User: The target is methylated-DNA--protein-cysteine methyltransferase, with this sequence: MNTYFSEMKSSLGNITLQANEQGLLGIWFETCTTKPLNLGQYDPSHPILSRAVNELNEYFSGLRTQFDLPLAATGTEFQHQVWRALVAIPYGETWTYQDLANEIGNPNAVRAVGLANGKNPLSIVVPCHRVIGKNGKLTGYAGGVERKQALLTLEAETLMKNVQ

The starting design is a 68-residue minibinder: QEEEEAEEILDEYDDIDYEDLVEEAREVMPEEEVQAALQLLDVLADAGDEAGFNALLLYVIRKIKEKQ

Computed backbone of the complex, before any changes:
Amino acid sequence: MNTYFSEMKSSLGNITLQANEQGLLGIWFETCTTKPLNLGQYDPSHPILSRAVNELNEYFSGLRTQFDLPLAATGTEFQHQVWRALVAIPYGETWTYQDLANEIGNPNAVRAVGLANGKNPLSIVVPCHRVIGKNGKLTGYAGGVERKQALLTLEAETLMKNVQ
Amino acid sequence: QEEEEAEEILDEYDDIDYEDLVEEAREVMPEEEVQAALQLLDVLADAGDEAGFNALLLYVIRKIKEKQ
């Protein structure tokens, strides 16, 4: 299946998006370790990529709290269990790695969950930035801890504005 | 004794920082060995083999700690 990519600018740096005809394969900040070397054909007009860029721009503007995008990332069944559970974390909230392990029904797999969380290929849309350490520390984010903090701050500030 | 030490080490890594683990492993292991270990961790996690997962994870952590 052919792959396509585009790029967008954000307040946190450039983002690369990749898709096939079934859905998004990846969303990466420039320094992410999960970004593949071969992205395919540059095509910013591809319908899936164009829609993802629009929704991400709305997210960064504080206008979108949920995404409606087709996802087609590959992974093991365990990884998919973890990534599906990540989507259940509400906007502006955080879970611990233990909370995530409990959510997938495998409370003894905290370390494996942490590694699967770090291998998330779909930054922001699959909200691995919302998972924190049990002592409240920010740990593990493919785009860097500073970006993780900035995403959490954006979400918290958006919710505070909406309380008025 | 060895089991007690292993549990203490693993408890430190309950909140695994994937990027830090990978970067630290690269300082003490060849890249091909790092990638093989990560792939095997994925396989063990998918199989539900928690004992095997923890044993391999512990091996990687001990390699890192030996350099520190």

What does the site look like?

Advisor: The target's helices present Phe78, Tyr97, Ala112 and Leu115 alongside the positively charged Arg111 and Lys119. Its loops add Thr33, Thr76, Glu77, Gly133, Lys134 and the stretch from Thr139 to Ala142. Every structure and binding outcome discussed here is computed by a prediction model, not measured. Each mutant is compared with the reference, the best design so far, which at first is the starting design.

User: The first mutant changes binder aspartate 46 to phenylalanine and glutamate 50 to asparagine. Asp46 rests against target Thr76 and Phe78 and hydrogen-bonds to the backbone of Glu77 and Phe78, while Glu50 touches target Asn108. Would these edits be worth keeping?

Advisor: No, predicted binding declines. Asn50 still touches Asn108, and Phe46 lies against Glu77 and Phe78, but a phenyl ring cannot replace the backbone hydrogen bonds. That is a likely cost, as is binder Asp42 losing its salt bridge to target Lys119.

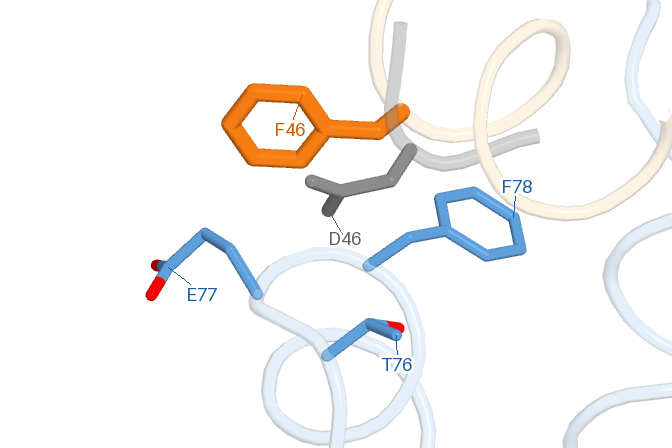
Binder aspartate 46 to phenylalanine beside target Thr76, Glu77 and Phe78, with the old side chain gray, the new one orange and target residues blue. Each close-up shows one of several predicted models, with close polar atoms joined by dashes; some don't hold up in repeat predictions, and the text doesn't count them.

User: Binder Asp42 forms that salt bridge with Lys119, and Asn54 hydrogen-bonds to target Arg111. Does changing aspartate 42 to leucine and asparagine 54 to tyrosine improve complementarity?

Advisor: No, predicted binding worsens sharply, and the binder cannot be placed reliably. Leucine cannot pair with a charge and tyrosine may crowd Arg111, but their effects cannot be separated.

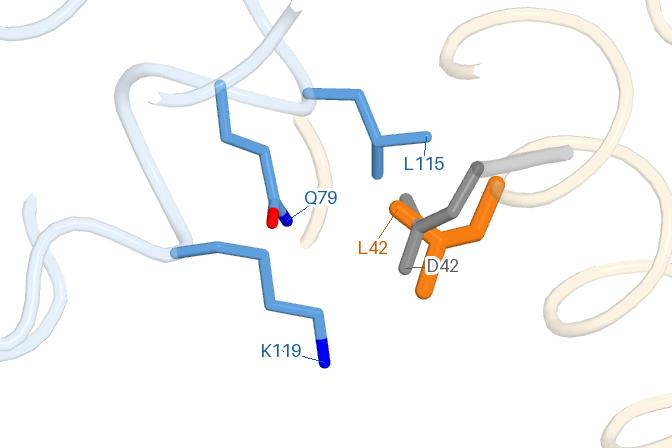
Binder aspartate 42 to leucine, near target Gln79, Leu115 and Lys119.

User: Take binder valine 34 to isoleucine with asparagine 54 to aspartate. Val34 has no lasting target contact, and Asn54 bonds to Arg111. Is binding up, down or flat?

Advisor: Flat, by prediction, so the reference stays. Ile34 remains off the interface, and Asp54 forms a salt bridge with target Arg111. The added attraction may be offset by the cost of drawing a charge out of water.

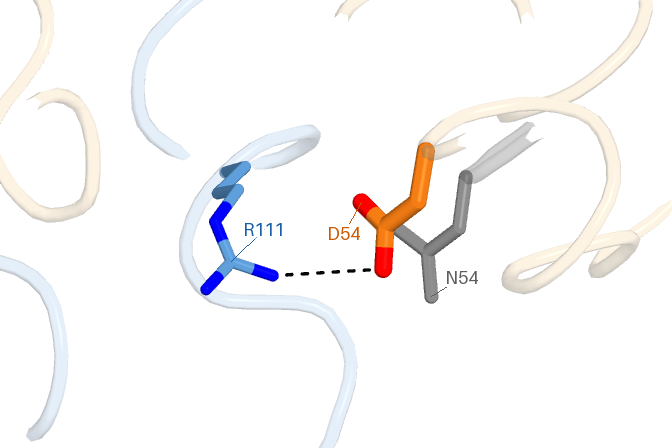
Binder asparagine 54 to aspartate, beside target Arg111.

User: Binder Asp17 touches target Gly140, and Phe53 sits against target Arg111, Ala112 and Leu115. Would aspartate 17 to threonine with phenylalanine 53 to tyrosine be worth adopting?

Advisor: No, modelled binding declines steeply, leaving no trustworthy arrangement to inspect. The largely nonpolar patch around Phe53 may have no room or partner for a hydroxyl, though the loop edit could also be responsible.

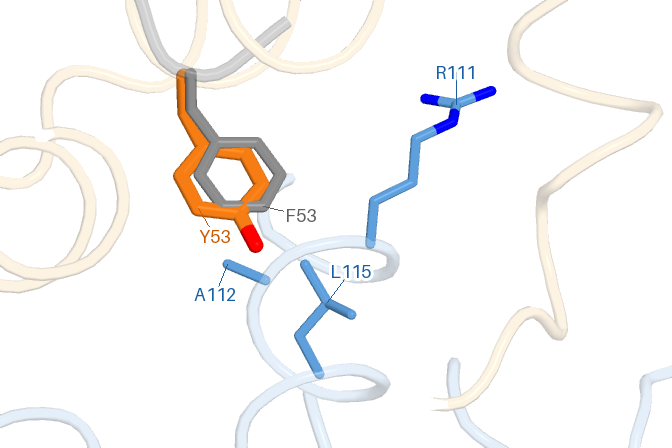
Binder phenylalanine 53 to tyrosine, with target Arg111, Ala112 and Leu115.

User: Binder Ile16 only grazes target Tyr97, Arg111 and Gly114, while Tyr18 lies across target Leu115, Gly118 and Lys119. Do isoleucine 16 to leucine and tyrosine 18 to proline improve the fit?

Advisor: No, predicted binding worsens. Leu16 brushes target Thr139, and Pro18 meets Gly114 and Leu115 without reaching Gly118 or Lys119. Binder Asp14 also loses its salt bridge to target Lys134. Proline's small ring probably covers the target helix less well than tyrosine's.

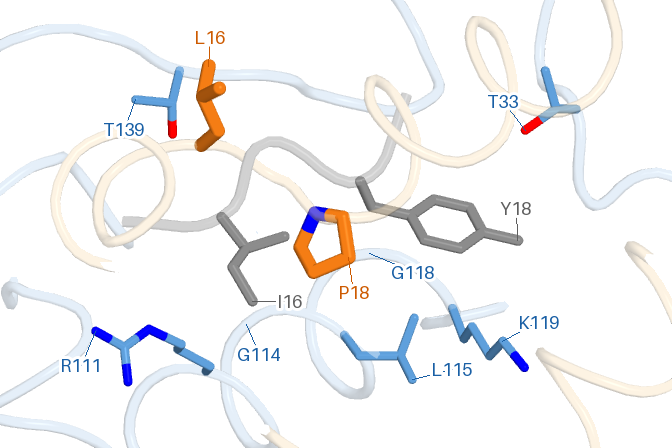
Binder tyrosine 18 to proline and isoleucine 16 to leucine, with target Gly114, Leu115, Gly118, Lys119 and Thr139.

User: Binder Leu10 contacts target Arg111 and hydrogen-bonds to it through its own backbone, and Phe53 covers the Ala112 and Leu115 patch. Up, down or flat for leucine 10 to lysine with phenylalanine 53 to arginine?

Advisor: Far down in the prediction, with no dependable complex. Both edits put positive charge near Arg111 and remove hydrophobic surface, so repulsion and lost packing are both plausible.

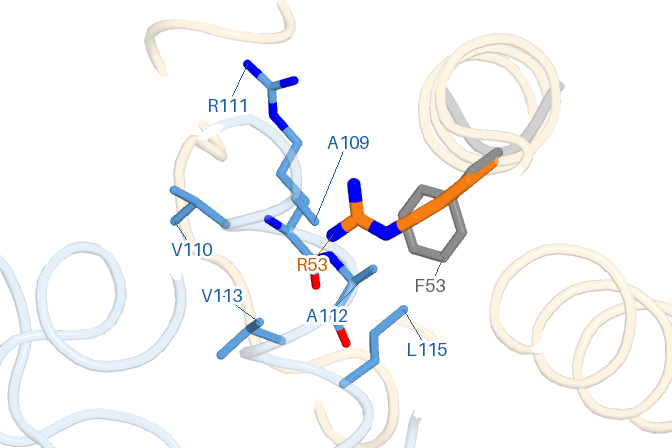
Binder phenylalanine 53 to arginine, laid onto the earlier design's pose, near target Arg111, Ala112 and Leu115.

User: Binder Asp11 and Asp42 form salt bridges with target Arg111 and Lys119, respectively. Would aspartate 11 to glutamate and aspartate 42 to glutamate be worth keeping?

Advisor: Not especially; predicted binding barely changes. Glu42 keeps the Lys119 bridge, while Glu11 only skims Arg111. This suggests that the bridge from position 11 is dispensable.

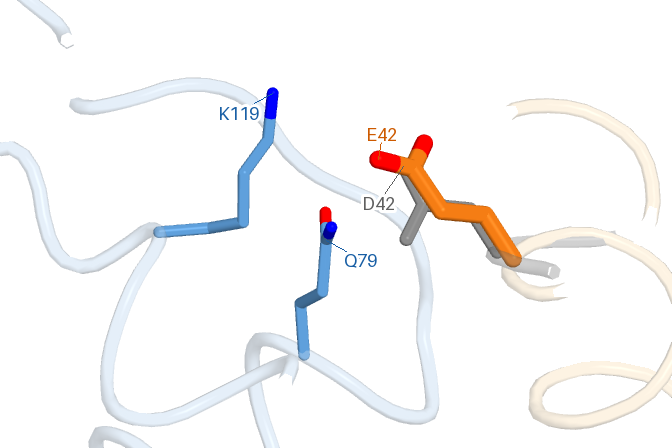
Binder aspartate 42 to glutamate, with target Gln79 and Lys119.

User: Binder Asp42 pairs with target Lys119, and Asn54 bonds to target Arg111. Does combining aspartate 42 to glutamate with asparagine 54 to aspartate improve complementarity?

Advisor: No, computed binding is essentially unchanged. Both new acids form salt bridges with those partners, but binder Asp11 loses its own to Arg111. The arginine may simply trade one acid for another.

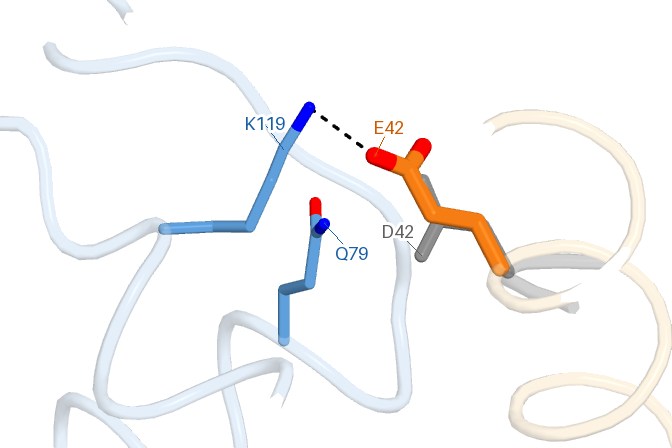
Target Gln79 and Lys119 beside the binder's aspartate 42 to glutamate edit.

User: Binder Leu38 lightly touches target Lys119, the partner of Asp42. Up, down or flat for leucine 38 to phenylalanine with aspartate 42 to glutamine?

Advisor: Down, as modelled. Phe38 finds no stable contact, and Gln42 leaves Lys119 to hydrogen-bond with target Thr76 and Gln79. Binder Asp46 gains a bond to Thr76 but loses its Glu77 backbone bond and its packing against Phe78. The new bonds apparently do not repay these losses.

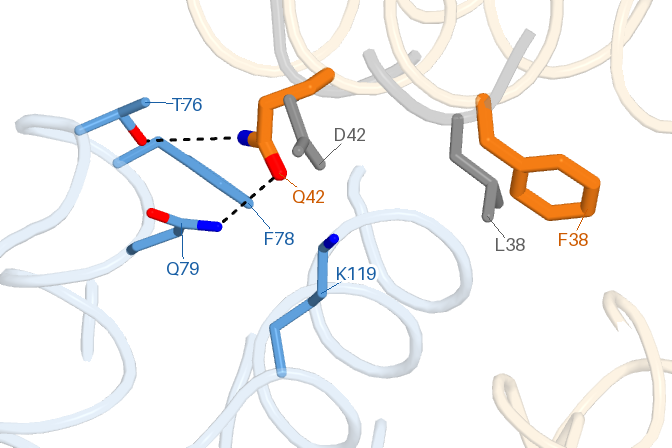
Binder aspartate 42 to glutamine and leucine 38 to phenylalanine, with target Thr76, Phe78, Gln79 and Lys119.

User: Binder Asp14 bridges to target Arg111 and Lys134, and Asp42 to Lys119. Would aspartate 14 to isoleucine and aspartate 42 to tyrosine be worth adopting?

Advisor: No, predicted binding falls heavily, and the binder's placement becomes uncertain. Removing both acids probably leaves this positively charged site short of partners.

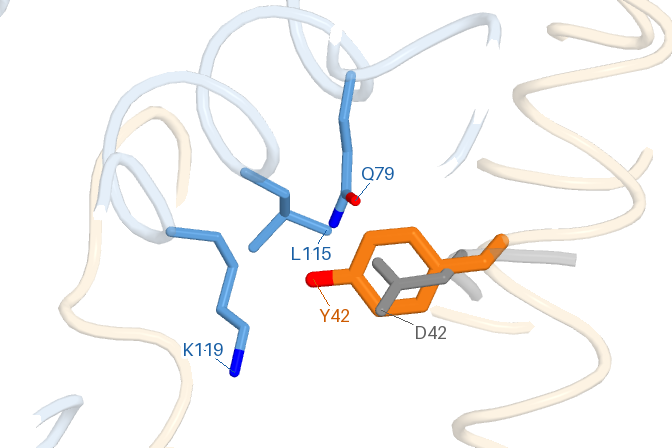
Binder aspartate 42 to tyrosine, near target Gln79, Leu115 and Lys119.

User: Does binder aspartate 42 to glutamate with tyrosine 59 to phenylalanine improve the fit? Asp42 holds target Lys119, and Tyr59 has no regular target contact.

Advisor: No, expected binding stays about the same. Phe59 remains out of contact and Glu42 again keeps the bridge, so charge seems to matter more than length there. The starting design is still the reference.

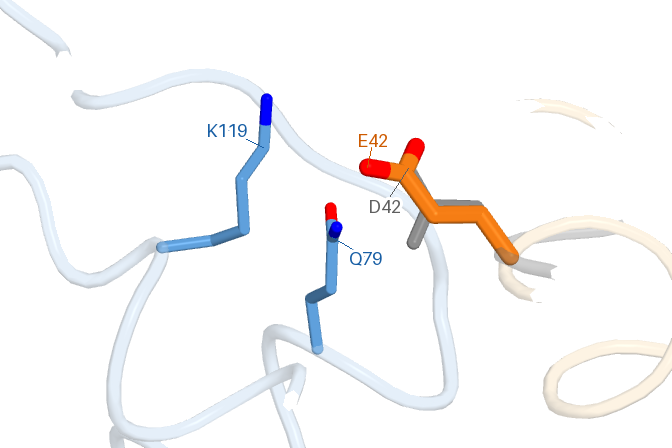
Binder aspartate 42 to glutamate, shown near target Gln79 and Lys119.

User: Binder Asp15 touches target Tyr97 and Gly133 and bonds to the Lys134 backbone, while Glu19 hydrogen-bonds to target Thr33. Up, down or flat for aspartate 15 to glutamate with glutamate 19 to phenylalanine?

Advisor: Up, by a large predicted margin, and both edits enter the reference. Glu15 keeps the old contacts and adds packing against Lys134. Phe19 settles against target Gly118, Gly140, Tyr141 and Ala142, where small residues probably let a flat ring approach closely. Binder Tyr13 gains a backbone hydrogen bond to target Arg111, while Asp11 and Asp14 lose their bridges to it and Asp17 leaves Gly140. Neither edit can take the credit alone.

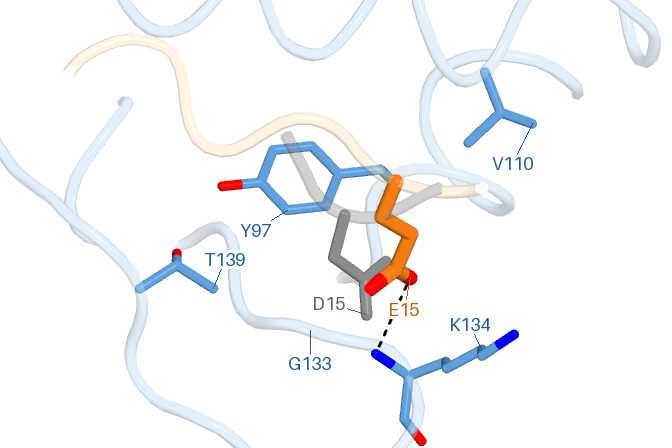
Binder aspartate 15 to glutamate, with target Tyr97, Gly133 and Lys134.

User: Neither Glu8 nor Ile61 of the binder touches the target consistently. Would glutamate 8 to arginine and isoleucine 61 to leucine be worth keeping?

Advisor: Yes, predicted binding improves, and this mutant becomes the reference. Elsewhere, binder Asp17 bonds to target Tyr97 and regains Gly140, binder Asp20 bonds to the Gly140 backbone, and Asn54 loses its bond to Arg111. The new residues make no steady target contact that would explain the gain, though they might adjust the binder's fold.

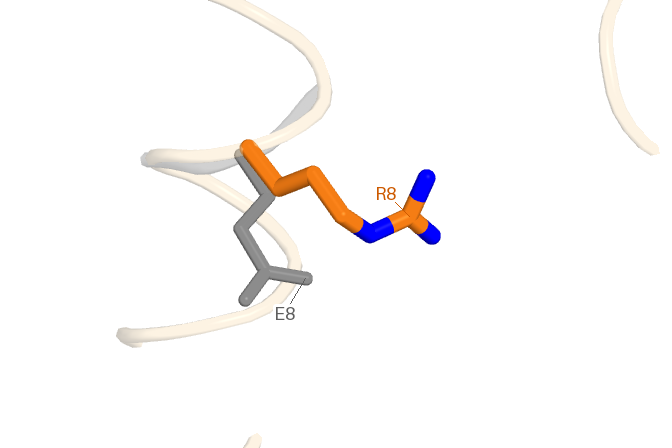
Binder glutamate 8 to arginine, with no target residue close enough to draw.

User: Binder Glu15 contacts target Tyr97, Gly133 and Lys134, and Ile16 now rests on target Arg111 and Leu115. Do glutamate 15 to aspartate and isoleucine 16 to threonine improve complementarity?

Advisor: No, modelled binding worsens greatly. Asp15 only touches Lys134, without the backbone bond, and Thr16 just grazes target Gly114. Binder Asp11 and Asp14 regain bridges to Arg111, but the bonds from Tyr13 to Arg111, Asp14 to Lys134 and Asp17 to the Gly140 backbone disappear. A shorter acid beside a smaller, more polar residue probably unseats the loop.

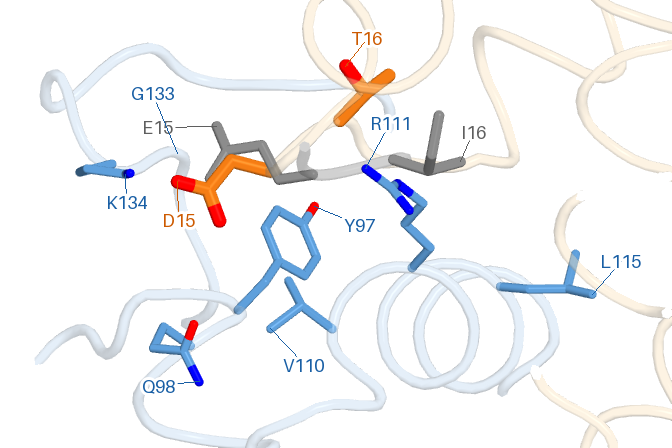
Binder glutamate 15 to aspartate and isoleucine 16 to threonine, with target Tyr97, Arg111, Leu115, Gly133 and Lys134.

User: Binder Asp17 touches target Thr139 and Gly140 and bonds to Tyr97 and the Gly140 backbone. Binder Glu31 has no lasting contact. Up, down or flat for aspartate 17 to asparagine with glutamate 31 to alanine?

Advisor: Flat, in the prediction. Asn17 reproduces those contacts and Ala31 stays off the interface. Position 17 seems to rely on hydrogen bonding more than on charge.

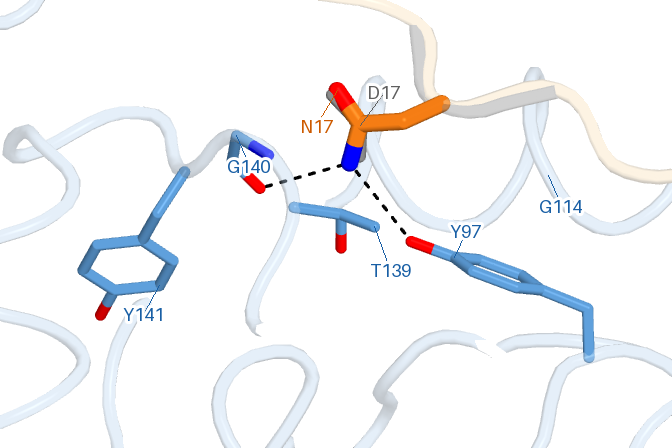
Binder aspartate 17 to asparagine, with target Tyr97, Thr139 and Gly140.

User: Binder Glu15 holds target Tyr97, Gly133 and Lys134, and Asp42 pairs with Lys119. Would glutamate 15 to valine and aspartate 42 to tryptophan be worth adopting?

Advisor: No, predicted binding declines sharply. Val15 retains only Tyr97, and binder Tyr13, Asp14 and Ile16 lose contacts too. Trp42 spreads over target Thr76, Phe78, Gln79, Leu115, Ala116 and Lys119, and binder Phe19 and Leu21 gain contacts. All that packing apparently cannot replace the salt bridge and the loop's hold.

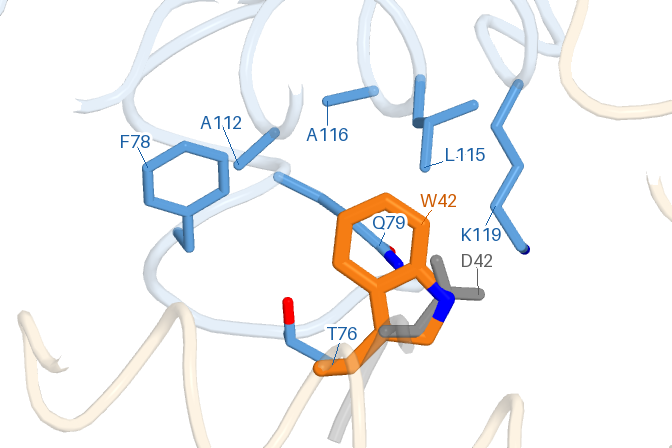
Binder aspartate 42 to tryptophan, among target Thr76, Phe78, Gln79, Leu115, Ala116 and Lys119.

User: Binder Ile16 leans on target Arg111 and Leu115, and Asp46 bonds to the backbone of target Glu77 and Phe78. Do isoleucine 16 to glutamine and aspartate 46 to methionine improve the fit?

Advisor: No, computed binding is much worse, and the binder shifts on the target. Gln16 has no stable contact, binder Glu15 leaves target Tyr97, and Met46 touches Glu77 and Phe78 without hydrogen bonds. Although Asp11 and Asp14 regain bridges to Arg111, two separate anchors probably weaken together.

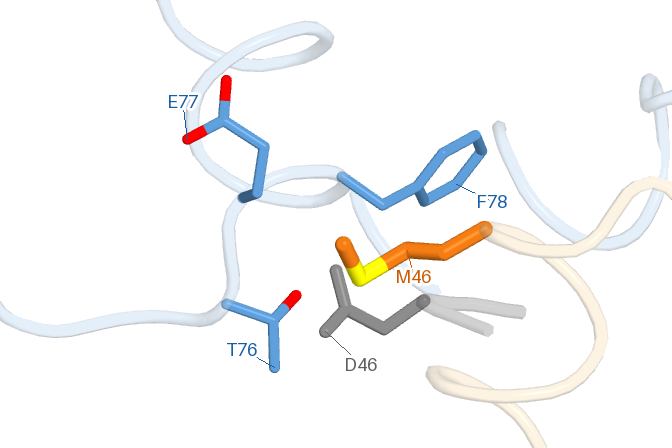
Binder aspartate 46 to methionine, beside target Thr76, Glu77 and Phe78.

User: Binder Asp46 makes those backbone bonds and touches target Thr76, while Glu66 has no regular contact. Up, down or flat for aspartate 46 to glutamate with glutamate 66 to alanine?

Advisor: Flat, as predicted by the model. Glu46 keeps the backbone bonds and adds one to Thr76, and Ala66 stays out of contact. Either acid seems able to accept hydrogen bonds from this backbone, which phenylalanine and methionine fail to do.

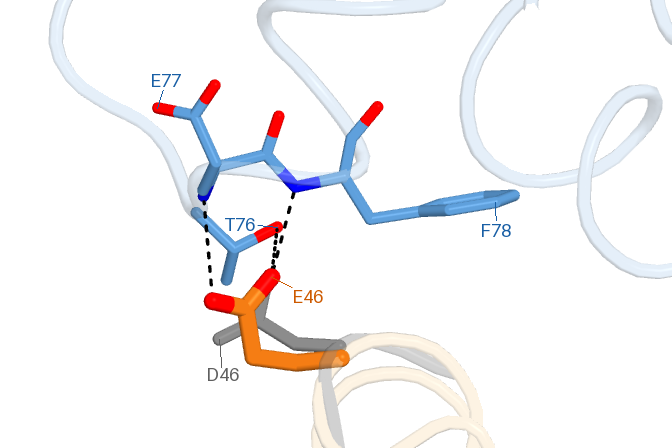
Binder aspartate 46 to glutamate, beside target Thr76, Glu77 and Phe78.

User: Binder Glu31 and Ala36 make no lasting target contact. Would glutamate 31 to alanine and alanine 36 to glutamate be worth keeping?

Advisor: Not especially; predicted binding hardly moves. Neither new residue engages the target, so the edits probably just relocate a surface charge.

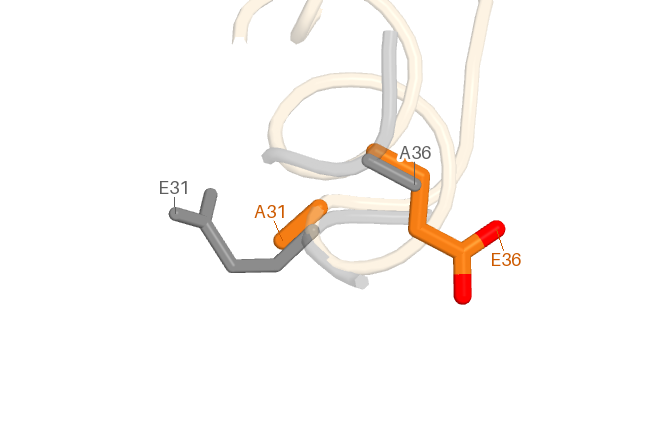
Binder glutamate 31 to alanine and alanine 36 to glutamate, with no target residue close enough to draw.

User: Which design is best overall?

Advisor: The one carrying glutamate 8 to arginine, aspartate 15 to glutamate, glutamate 19 to phenylalanine and isoleucine 61 to leucine. It is predicted to bind far better than the start, with a confidently modelled interface.

Its sequence is: QEEEEAERILDEYDEIDYFDLVEEAREVMPEEEVQAALQLLDVLADAGDEAGFNALLLYVLRKIKEKQ

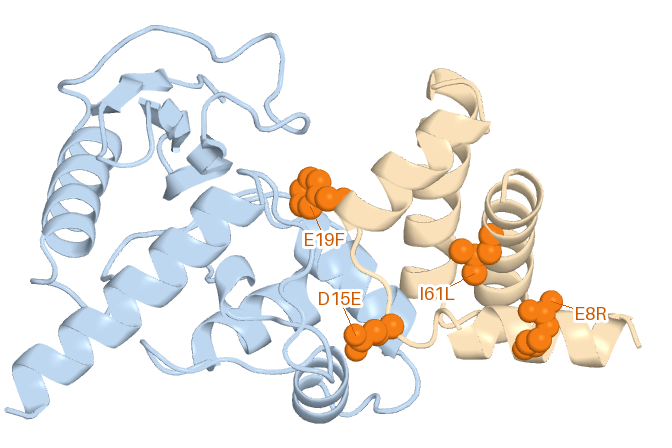
The whole final complex, with the target pale blue, the binder pale orange and side chains that differ from the start as orange spheres.

User: What does this target want from a binder?

Advisor: The predictions favor a hydrophobic center flanked by well-placed polar anchors. Binder Ile16, Tyr18, Leu41 and Phe53 surround target Leu115, Leu10 and Leu57 lie against target Arg111, and Ala45 meets target Phe78. On one flank, the favored pairing is glutamate at 15, reaching the target's Lys134 backbone, with phenylalanine at 19, covering target Gly118 and Gly140 to Ala142. Aspartate or asparagine at 17 supplies hydrogen bonds between them. On the other flank, either acid serves at 42, for target Lys119, and at 46, for the backbone of target Glu77 and Phe78.

The predictions disfavor mutants that remove the acid at 42 or 46, make 16 polar, put proline at 18, or add a hydroxyl or positive charge at 53. Because the edits come in pairs, each of these preferences is an inference. Extra contact is not enough by itself: bulky replacements for the anchoring acids fare poorly, and rearranging salt bridges around Arg111 brings no predicted gain on its own.